The target is the RsbT co-antagonist protein RsbRD N-terminal domain-containing protein from Desulfobacterales.

Target sequence: MDSYEAFIAFSQSEKIKSALIWISHSLEQLSSFSAGEKQGAEKIIRTLLGMIAHETHLSRRLARGETWKEVAKHIDQAMVMIYSGVPQEATFHLTRALTQVTSISHESMSVLKEKGFFENEE

Starting nanobody, numbered sequentially along the chain: EVQLVESGGGLVQPGGSLRLSCAASGGTISNSLVGWFRQAPGKEREFVAAIQAENQVAAYADSVKGRFTISADNSKNTAYLQMNSLKPEDTAVYYCAKSRKNGYSDWGQGTLVTVSS

A model of the two together, with the target as the first chain:
Amino acid sequence: MDSYEAFIAFSQSEKIKSALIWISHSLEQLSSFSAGEKQGAEKIIRTLLGMIAHETHLSRRLARGETWKEVAKHIDQAMVMIYSGVPQEATFHLTRALTQVTSISHESMSVLKEKGFFENEE
Amino acid sequence: EVQLVESGGGLVQPGGSLRLSCAASGGTISNSLVGWFRQAPGKEREFVAAIQAENQVAAYADSVKGRFTISADNSKNTAYLQMNSLKPEDTAVYYCAKSRKNGYSDWGQGTLVTVSS
Repeated sequence: MDSYEAFIAFSQSEKIKSALIWISHSLEQLSSFSAGEKQGAEKIIRTLLGMIAHETHLSRRLARGETWKEVAKHIDQAMVMIYSGVPQEATFHLTRALTQVTSISHESMSVLKEKGFFENEE
Repeated sequence: EVQLVESGGGLVQPGGSLRLSCAASGGTISNSLVGWFRQAPGKEREFVAAIQAENQVAAYADSVKGRFTISADNSKNTAYLQMNSLKPEDTAVYYCAKSRKNGYSDWGQGTLVTVSS
């Protein structure tokens, strides 16, 4: 992994990681909503997940294959659950995506540190 | 008008296997979410599995994960549900459905699956 690839992987993984955390918390709140509120909230969550899915597919095109492919698969599976009327089941898939994107973040950061991009950082 | 026709249901022993088919006509599945649902007597219809036919991404209800496999053959305009390690609680009428933007709008007639000794 060269420095350019490591910067892209780190930037994308941190962005996607934060978004997955925020969306997972939003999904947990759906059970407390009335039916009308739940429907509106689901539309917003679907839109945000679509944006994250786009970012993940872009990362998949720019970076090495299998890890980003698995992240994209888990996000797409969460979308399938939401569209299928079982949004409470999407959280499992988002947790799997979060685990893998966190590993990408740690790996890419380690590469940047090995190349000296964070020397003397305290 | 899209029509969905299920087939492959029947009587099977616990531990057995069945393969359900959902053939579509009057429209294509290649840009759709295709799902399987089931309804046991006295219960509400529940989600079983779905596949996004465009990218082949599938997801499953926890109760069938690892035992059931959904697939879509876009060239045959047909979705399949392979059901292995069947249990008596899998007994239900199985429905195929095709989704658009806001949920499943096209439904098949259902096919009965009975799992009994």

Every structure and every statement about binding here comes from a computed prediction, not a measurement.

The first candidate makes three mutations in the binder: L33->I in CDR1, A58->I in CDR2 and Y104->H in CDR3. L33 rests against target V80 and Y83, A58 forms a backbone hydrogen bond to target Q77, and Y104 both touches and hydrogen-bonds to target S84. The candidate is predicted to bind far worse than the starting design. It has no reliable pose, and with three contact positions changed together, the loss cannot be assigned to any one.

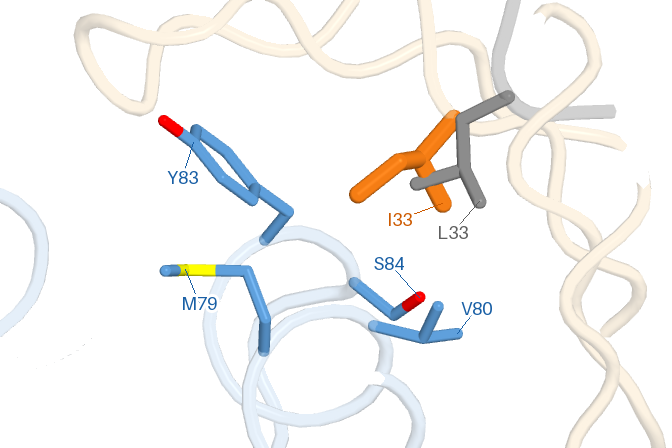
L33->I near target M79, V80, Y83 and S84, with the old side chain gray, the new one orange and target residues blue. Throughout, dashed lines are the polar contacts of just the one model drawn; the text goes by what most predictions agree on, which may be fewer bonds.

The next candidate combines A59->P in CDR2 with G103->L and Y104->N in CDR3. A59 lies against target V80 and M81, G103 grazes target Y83, and Y104 bonds to target S84. This combination ranks far lower than the start, and its placement is uncertain. Proline may distort the CDR2 backbone, while asparagine lacks tyrosine's ring and reach.

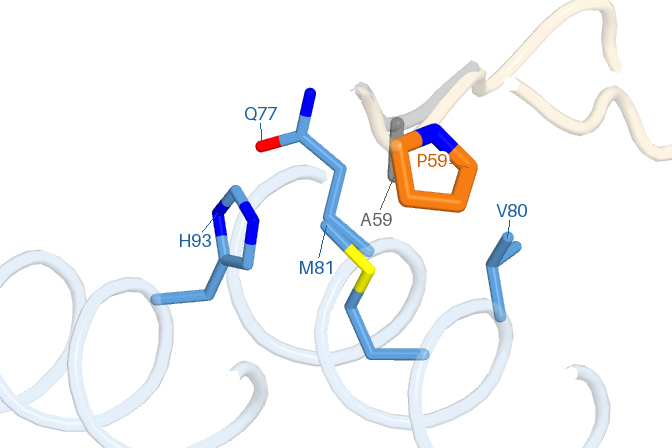
A59->P, overlaid on the starting pose, with target Q77, V80, M81 and H93.

Y104->R alone replaces the aromatic side chain at target S84 with a flexible, positively charged one. The mutation is predicted to be strongly deleterious, and no dependable pose emerges. Arginine is long and can donate hydrogen bonds, so those properties are apparently not enough here. The shape of the tyrosine ring probably matters too.

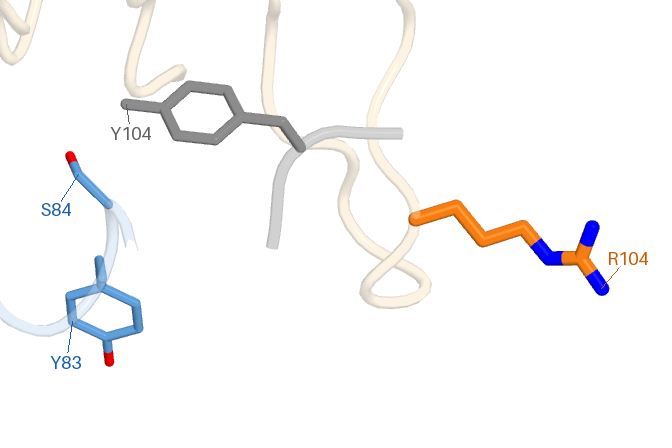
Y104->R, overlaid on the starting pose, beside target Y83 and S84.

L33->D, V57->H and G103->S change one residue in each CDR. On the target, L33 contacts V80 and Y83, V57 contacts D76 and Q77, and G103 just reaches Y83. Together the mutations are expected to reduce affinity sharply relative to the start. The new contacts cannot be read with confidence, but placing a charged aspartate against a largely hydrophobic patch is one plausible cost.

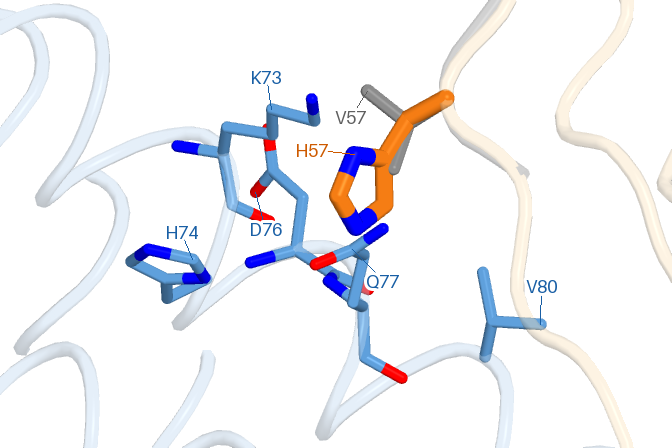
V57->H, overlaid on the starting pose, with target K73, H74, D76, Q77 and V80.

N102->T alters the CDR3 residue that hydrogen-bonds to target R46. It ranks lower than the starting design and lacks a trustworthy pose. Threonine branches close to the backbone and may suit this loop poorly, so the result does not establish that the bond to R46 is itself required.

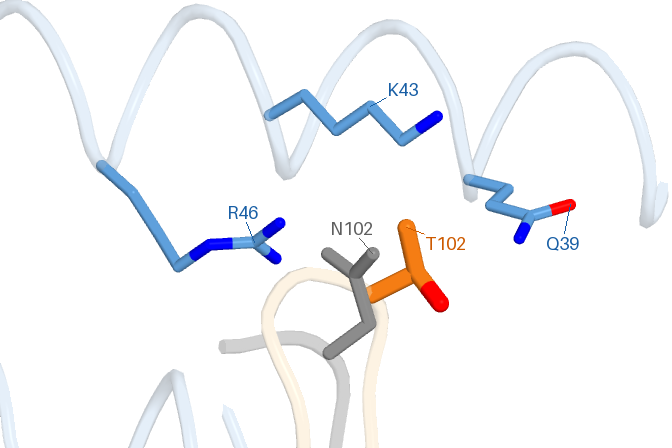
N102->T near target Q39, K43 and R46.

Another candidate carries A59->M, K101->I and Y104->N. A59 sits on target V80 and M81, K101 in CDR3 brushes target Y83, and Y104 engages target S84. It is predicted to bind worse than the start. Without a settled pose, crowding by the larger methionine and loss of the tyrosine ring both remain possible explanations.

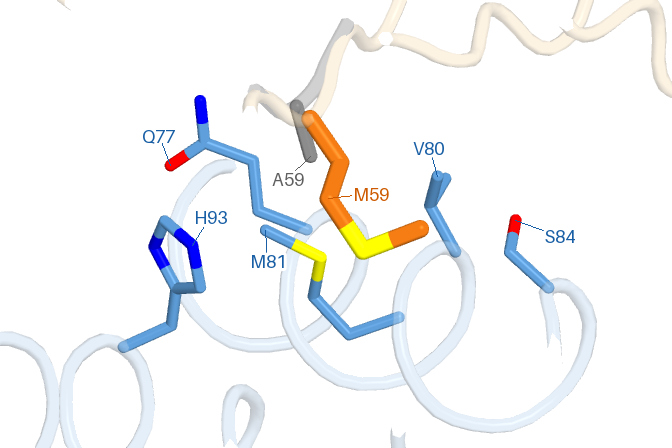
A59->M, overlaid on the starting pose, with target Q77, V80, M81, S84 and H93.

A50->P in CDR2 comes with K101->N and Y104->P. A50 makes only slight contact with target V80 and S84, as K101 does with target Y83, while Y104 holds its hydrogen bond to S84. The result ranks far below the start, with no well-defined binding pose. Two prolines may strain the backbone, and the one at 104 also cannot supply tyrosine's side-chain interactions.

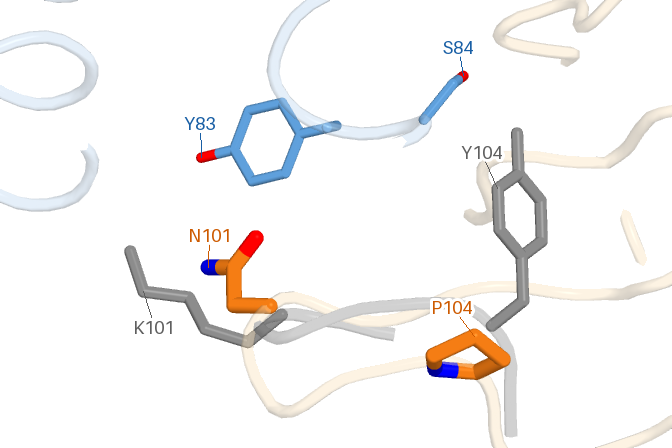
Y104->P and K101->N, overlaid on the starting pose, beside target Y83 and S84.

N55->Y, V57->I and Y104->W each enlarge a side chain. In CDR2, N55 skims target D76 and V57 leans on target D76 and Q77, while Y104 in CDR3 meets target S84. A large reduction in affinity is expected compared with the start. The complex is not modelled reliably, though the added bulk may be hard to fit against the target helix, and tryptophan lacks tyrosine's hydroxyl.

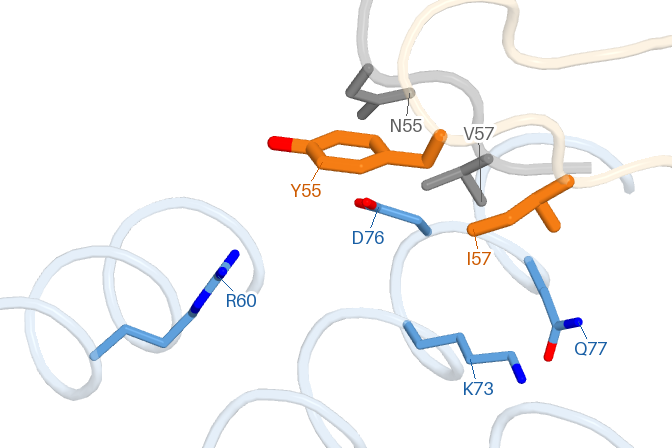
V57->I and N55->Y near target R60, K73, D76 and Q77.

The next candidate introduces S30->R in CDR1, Q52->Y in CDR2 and N102->D in CDR3. Neither S30 nor Q52 touches the target consistently, and N102 hydrogen-bonds to target R46. This candidate is predicted to bind better and becomes the best design so far, carrying all three mutations forward.

Y52 now lies against target D76 and V80, whereas R30 and D102 have no stable partner. Binder N55 gains a hydrogen bond to D76, and framework residues F37 and F47 gain contacts with target S84 and V80, respectively. Binder F47, V57 and A59 lose their respective contacts with target V86, Q77 and M81. The new ring covering the helix is the likeliest benefit, although this candidate does not isolate it.

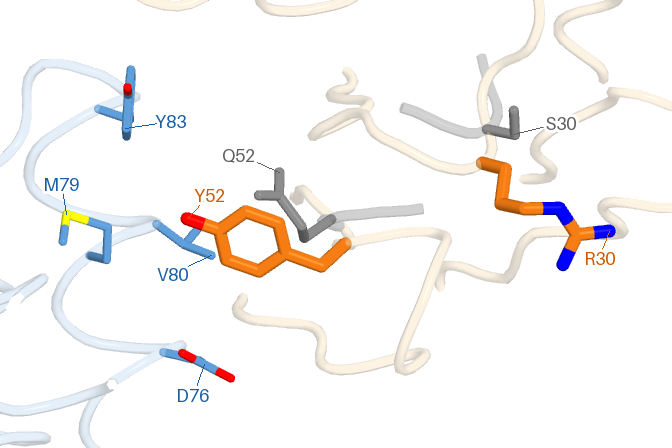
Q52->Y and S30->R, shown with target D76, M79, V80 and Y83.

On that background come A50->E, G103->Y and Y104->F. A50 is at the edge of contact with target V80 and S84, G103 lightly meets target Y83, and Y104 still bonds to S84. The set is predicted to be strongly deleterious and yields no credible pose. Phenylalanine removes a hydrogen-bonding hydroxyl, but a partly buried charge at 50 or a ring at 103 could also be responsible.

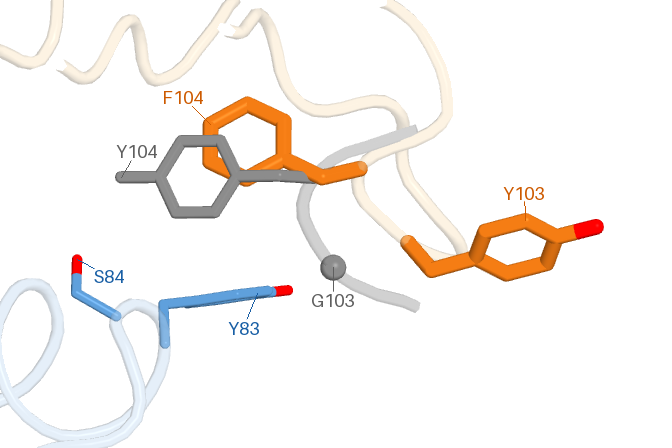
Y104->F and G103->Y, overlaid on the earlier pose, beside target Y83 and S84.

Y52->Q restores the original glutamine in place of the ring that contacts target D76 and V80. The reversion ranks lower than the best design so far. Q52 only grazes V80, and the neighbours rearrange: binder F47, V57 and A59 regain target V86, Q77 and M81 while losing target V80, K73 and Q77, respectively. This single mutation shows that tyrosine contributes to predicted binding, probably because its broad ring covers the helix better. Y52 stays.

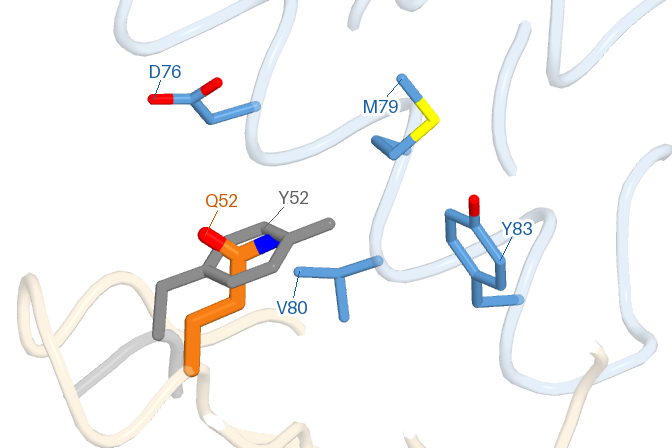
Y52->Q near target D76, M79, V80 and Y83.

A53->V and A58->G in CDR2 are tried with K101->G in CDR3. A53 has no persistent target contact, while A58 and K101 form backbone hydrogen bonds to target Q77 and Y83, respectively. These mutations are expected to enhance affinity, and all three join the best design so far.

Both glycines keep the backbone bonds, and V53 still has no regular partner. Binder F47 and V57 recover contacts with target V86 and Q77, framework D62 gains a backbone hydrogen bond to target E89, and binder L33 loses target V80. Removing side chains that the bonds do not need may let the loops settle, but no single mutation can be credited.

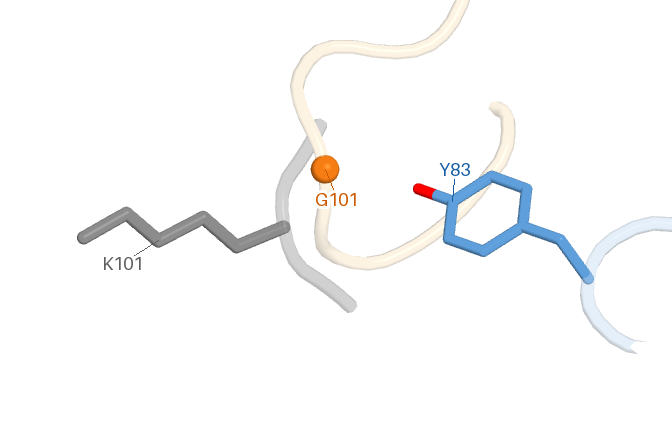
K101->G beside target Y83.

Y52->F, G103->L and Y104->G follow. Y52 covers target D76 and V80, G103 makes marginal contact with target Y83, and Y104 sits against target S84 with a hydrogen bond. Predicted binding is far worse than for the best design so far, and the pose is unresolved. Removing the entire side chain at 104 is a likely cause, though the other mutations may contribute.

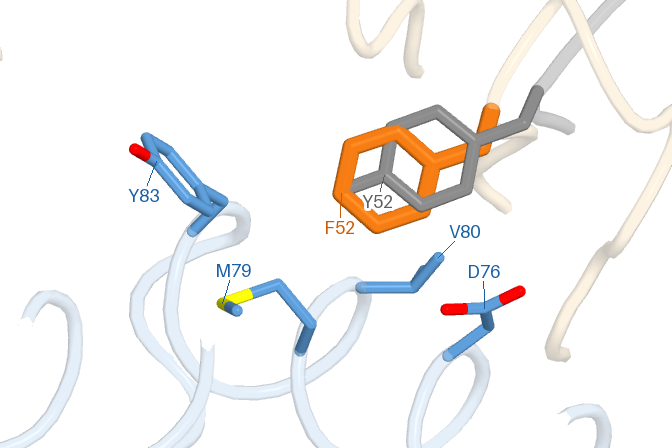
Y52->F near target D76, M79, V80 and Y83.

G103->R alone puts a long, charged side chain on the CDR3 glycine that brushes target Y83. It ranks higher and is kept in the best design so far. R103 forms a backbone hydrogen bond to Y83, and neighbouring binder D102 gains a salt bridge with target K43. Since the new salt bridge belongs to the neighbour, arginine probably helps by positioning the loop more than by pairing its own charge.

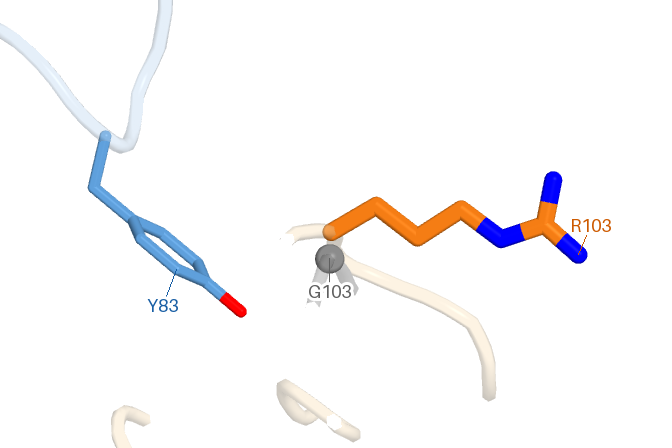
G103->R beside target Y83.

A further candidate makes Y52->F, G58->D and R103->S. Y52 contacts target D76 and V80, while G58 and R103 make backbone hydrogen bonds to target Q77 and Y83. The combination is predicted to be deleterious relative to the best design so far.

F52 keeps the tyrosine's contacts and adds target M79 and Y83, and D58 keeps its backbone bond, but S103 loses steady contact. Binder L33 regains target V80, and binder D102 gains a salt bridge with target R46, while binder V57 leaves target K73 and binder D62 leaves target E89. The losses may outweigh the gains, and D58 adds negative charge in the vicinity of target D76.

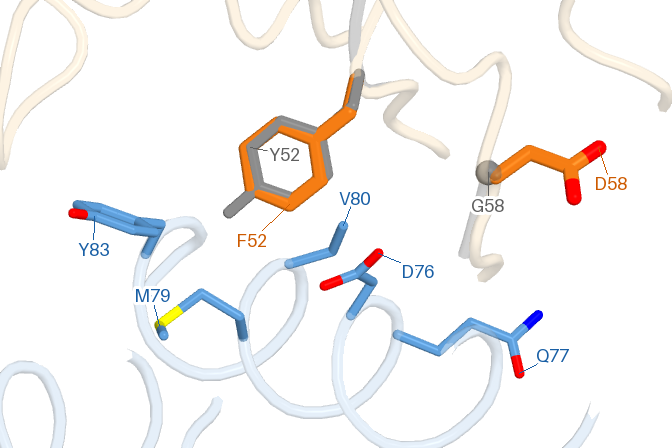
Y52->F and G58->D with target D76, Q77, M79, V80 and Y83.

T28->A trims a CDR1 residue that has no lasting contact with the target. It is predicted to be neutral, so the best design so far keeps T28. Alanine finds no partner either, consistent with a position outside the interface.

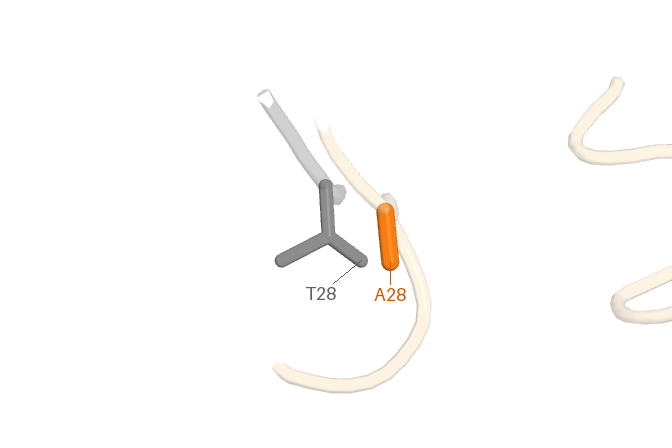
T28->A, with no target residue close enough to be drawn.

L33->Y, R100->L and Y104->T all change residues around target Y83. L33 rests on it, R100 in CDR3 touches it lightly, and Y104 contacts both it and target S84, hydrogen-bonding to the latter. The candidate ranks lower than the best design so far.

The pose shifts: Y33 spreads across target M79, V80 and Y83, L100 skims target R46 and Y83, and T104 has no steady contact. Binder A59 gains target M81, but binder Y52 loses target D76 and V80, and binder V57 loses target K73. The larger ring at 33 apparently fails to compensate for the contacts lost at 52 and 104.

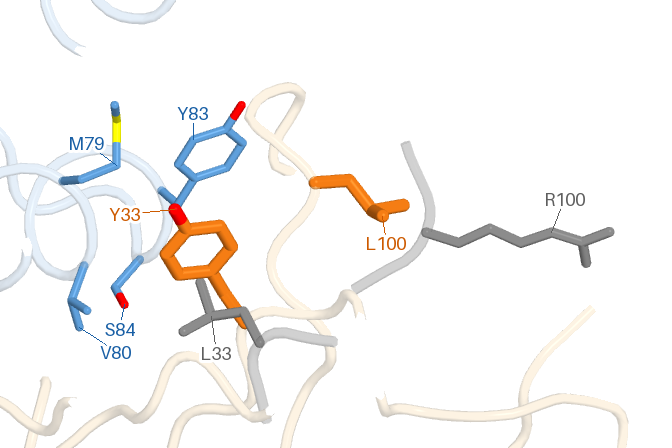
L33->Y and R100->L near target M79, V80, Y83 and S84.

Y104->V alone puts a short hydrophobic side chain where tyrosine contacts target Y83 and S84 and hydrogen-bonds to the serine. It is expected to reduce affinity greatly compared with the best design so far, and no reliable pose is found. Valine has no hydroxyl and probably cannot span the surface that the ring covers.

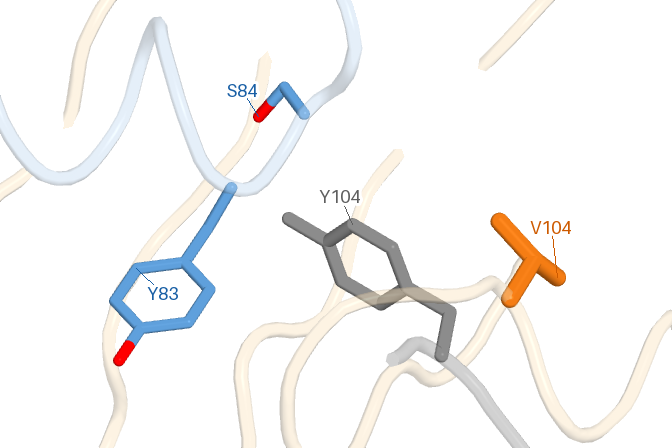
Y104->V beside target Y83 and S84.

The overall best design is the candidate that adds G103->R, which also carries S30->R, Q52->Y, A53->V, A58->G, K101->G and N102->D. It ranks far higher than the start, and its interface is predicted with confidence.

Final sequence: EVQLVESGGGLVQPGGSLRLSCAASGGTIRNSLVGWFRQAPGKEREFVAAIYVENQVGAYADSVKGRFTISADNSKNTAYLQMNSLKPEDTAVYYCAKSRGDRYSDWGQGTLVTVSS

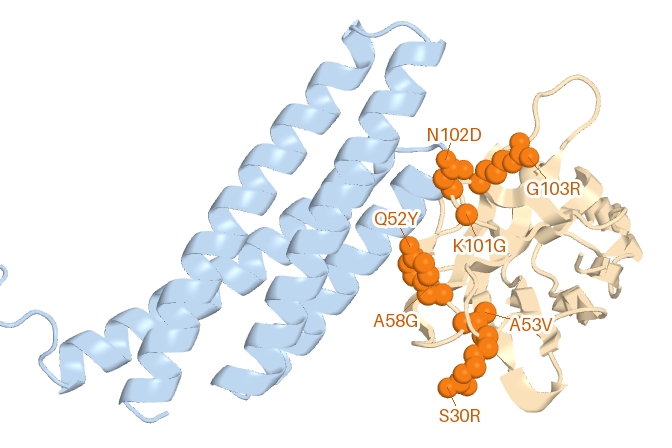
The whole final complex, with the target pale blue, the binder pale orange and side chains that differ from the start as orange spheres.

The predictions favor a binder that covers the target's helical surface from K73 to S84, with tyrosines at binder positions 52 and 104. Y104 contacts target Y83 and S84 and hydrogen-bonds to S84. Every candidate that replaces it ranks lower, although only arginine and valine are tested alone. Y52 covers target D76 and V80 and ranks above glutamine, while the need for its hydroxyl remains unsettled. Hydrophobic binder residues fill in around them: L33 on target Y83, F47 on target M81, S84 and V86, V57 on target K73, D76 and Q77, and A59 on target Q77 and V80.

The favored polar contacts include backbone hydrogen bonds from binder G58 to target Q77, from binder G101 and R103 to target Y83, and from binder D62 to target E89, despite that pair's like charges. Binder N55 bonds to target D76, and binder D102 pairs with target K43 once arginine occupies position 103. Binder R30 and V53 are carried along without evidence of their own benefit.

Above all, the predictions argue against replacing Y104, and they also disfavor threonine at 102. Prolines at 50 or 59, acidic residues at 33, 50 or 58, and extra bulk at 55, 57 or 59 appear only in lower-ranking combinations, so they warrant caution without being individually ruled out.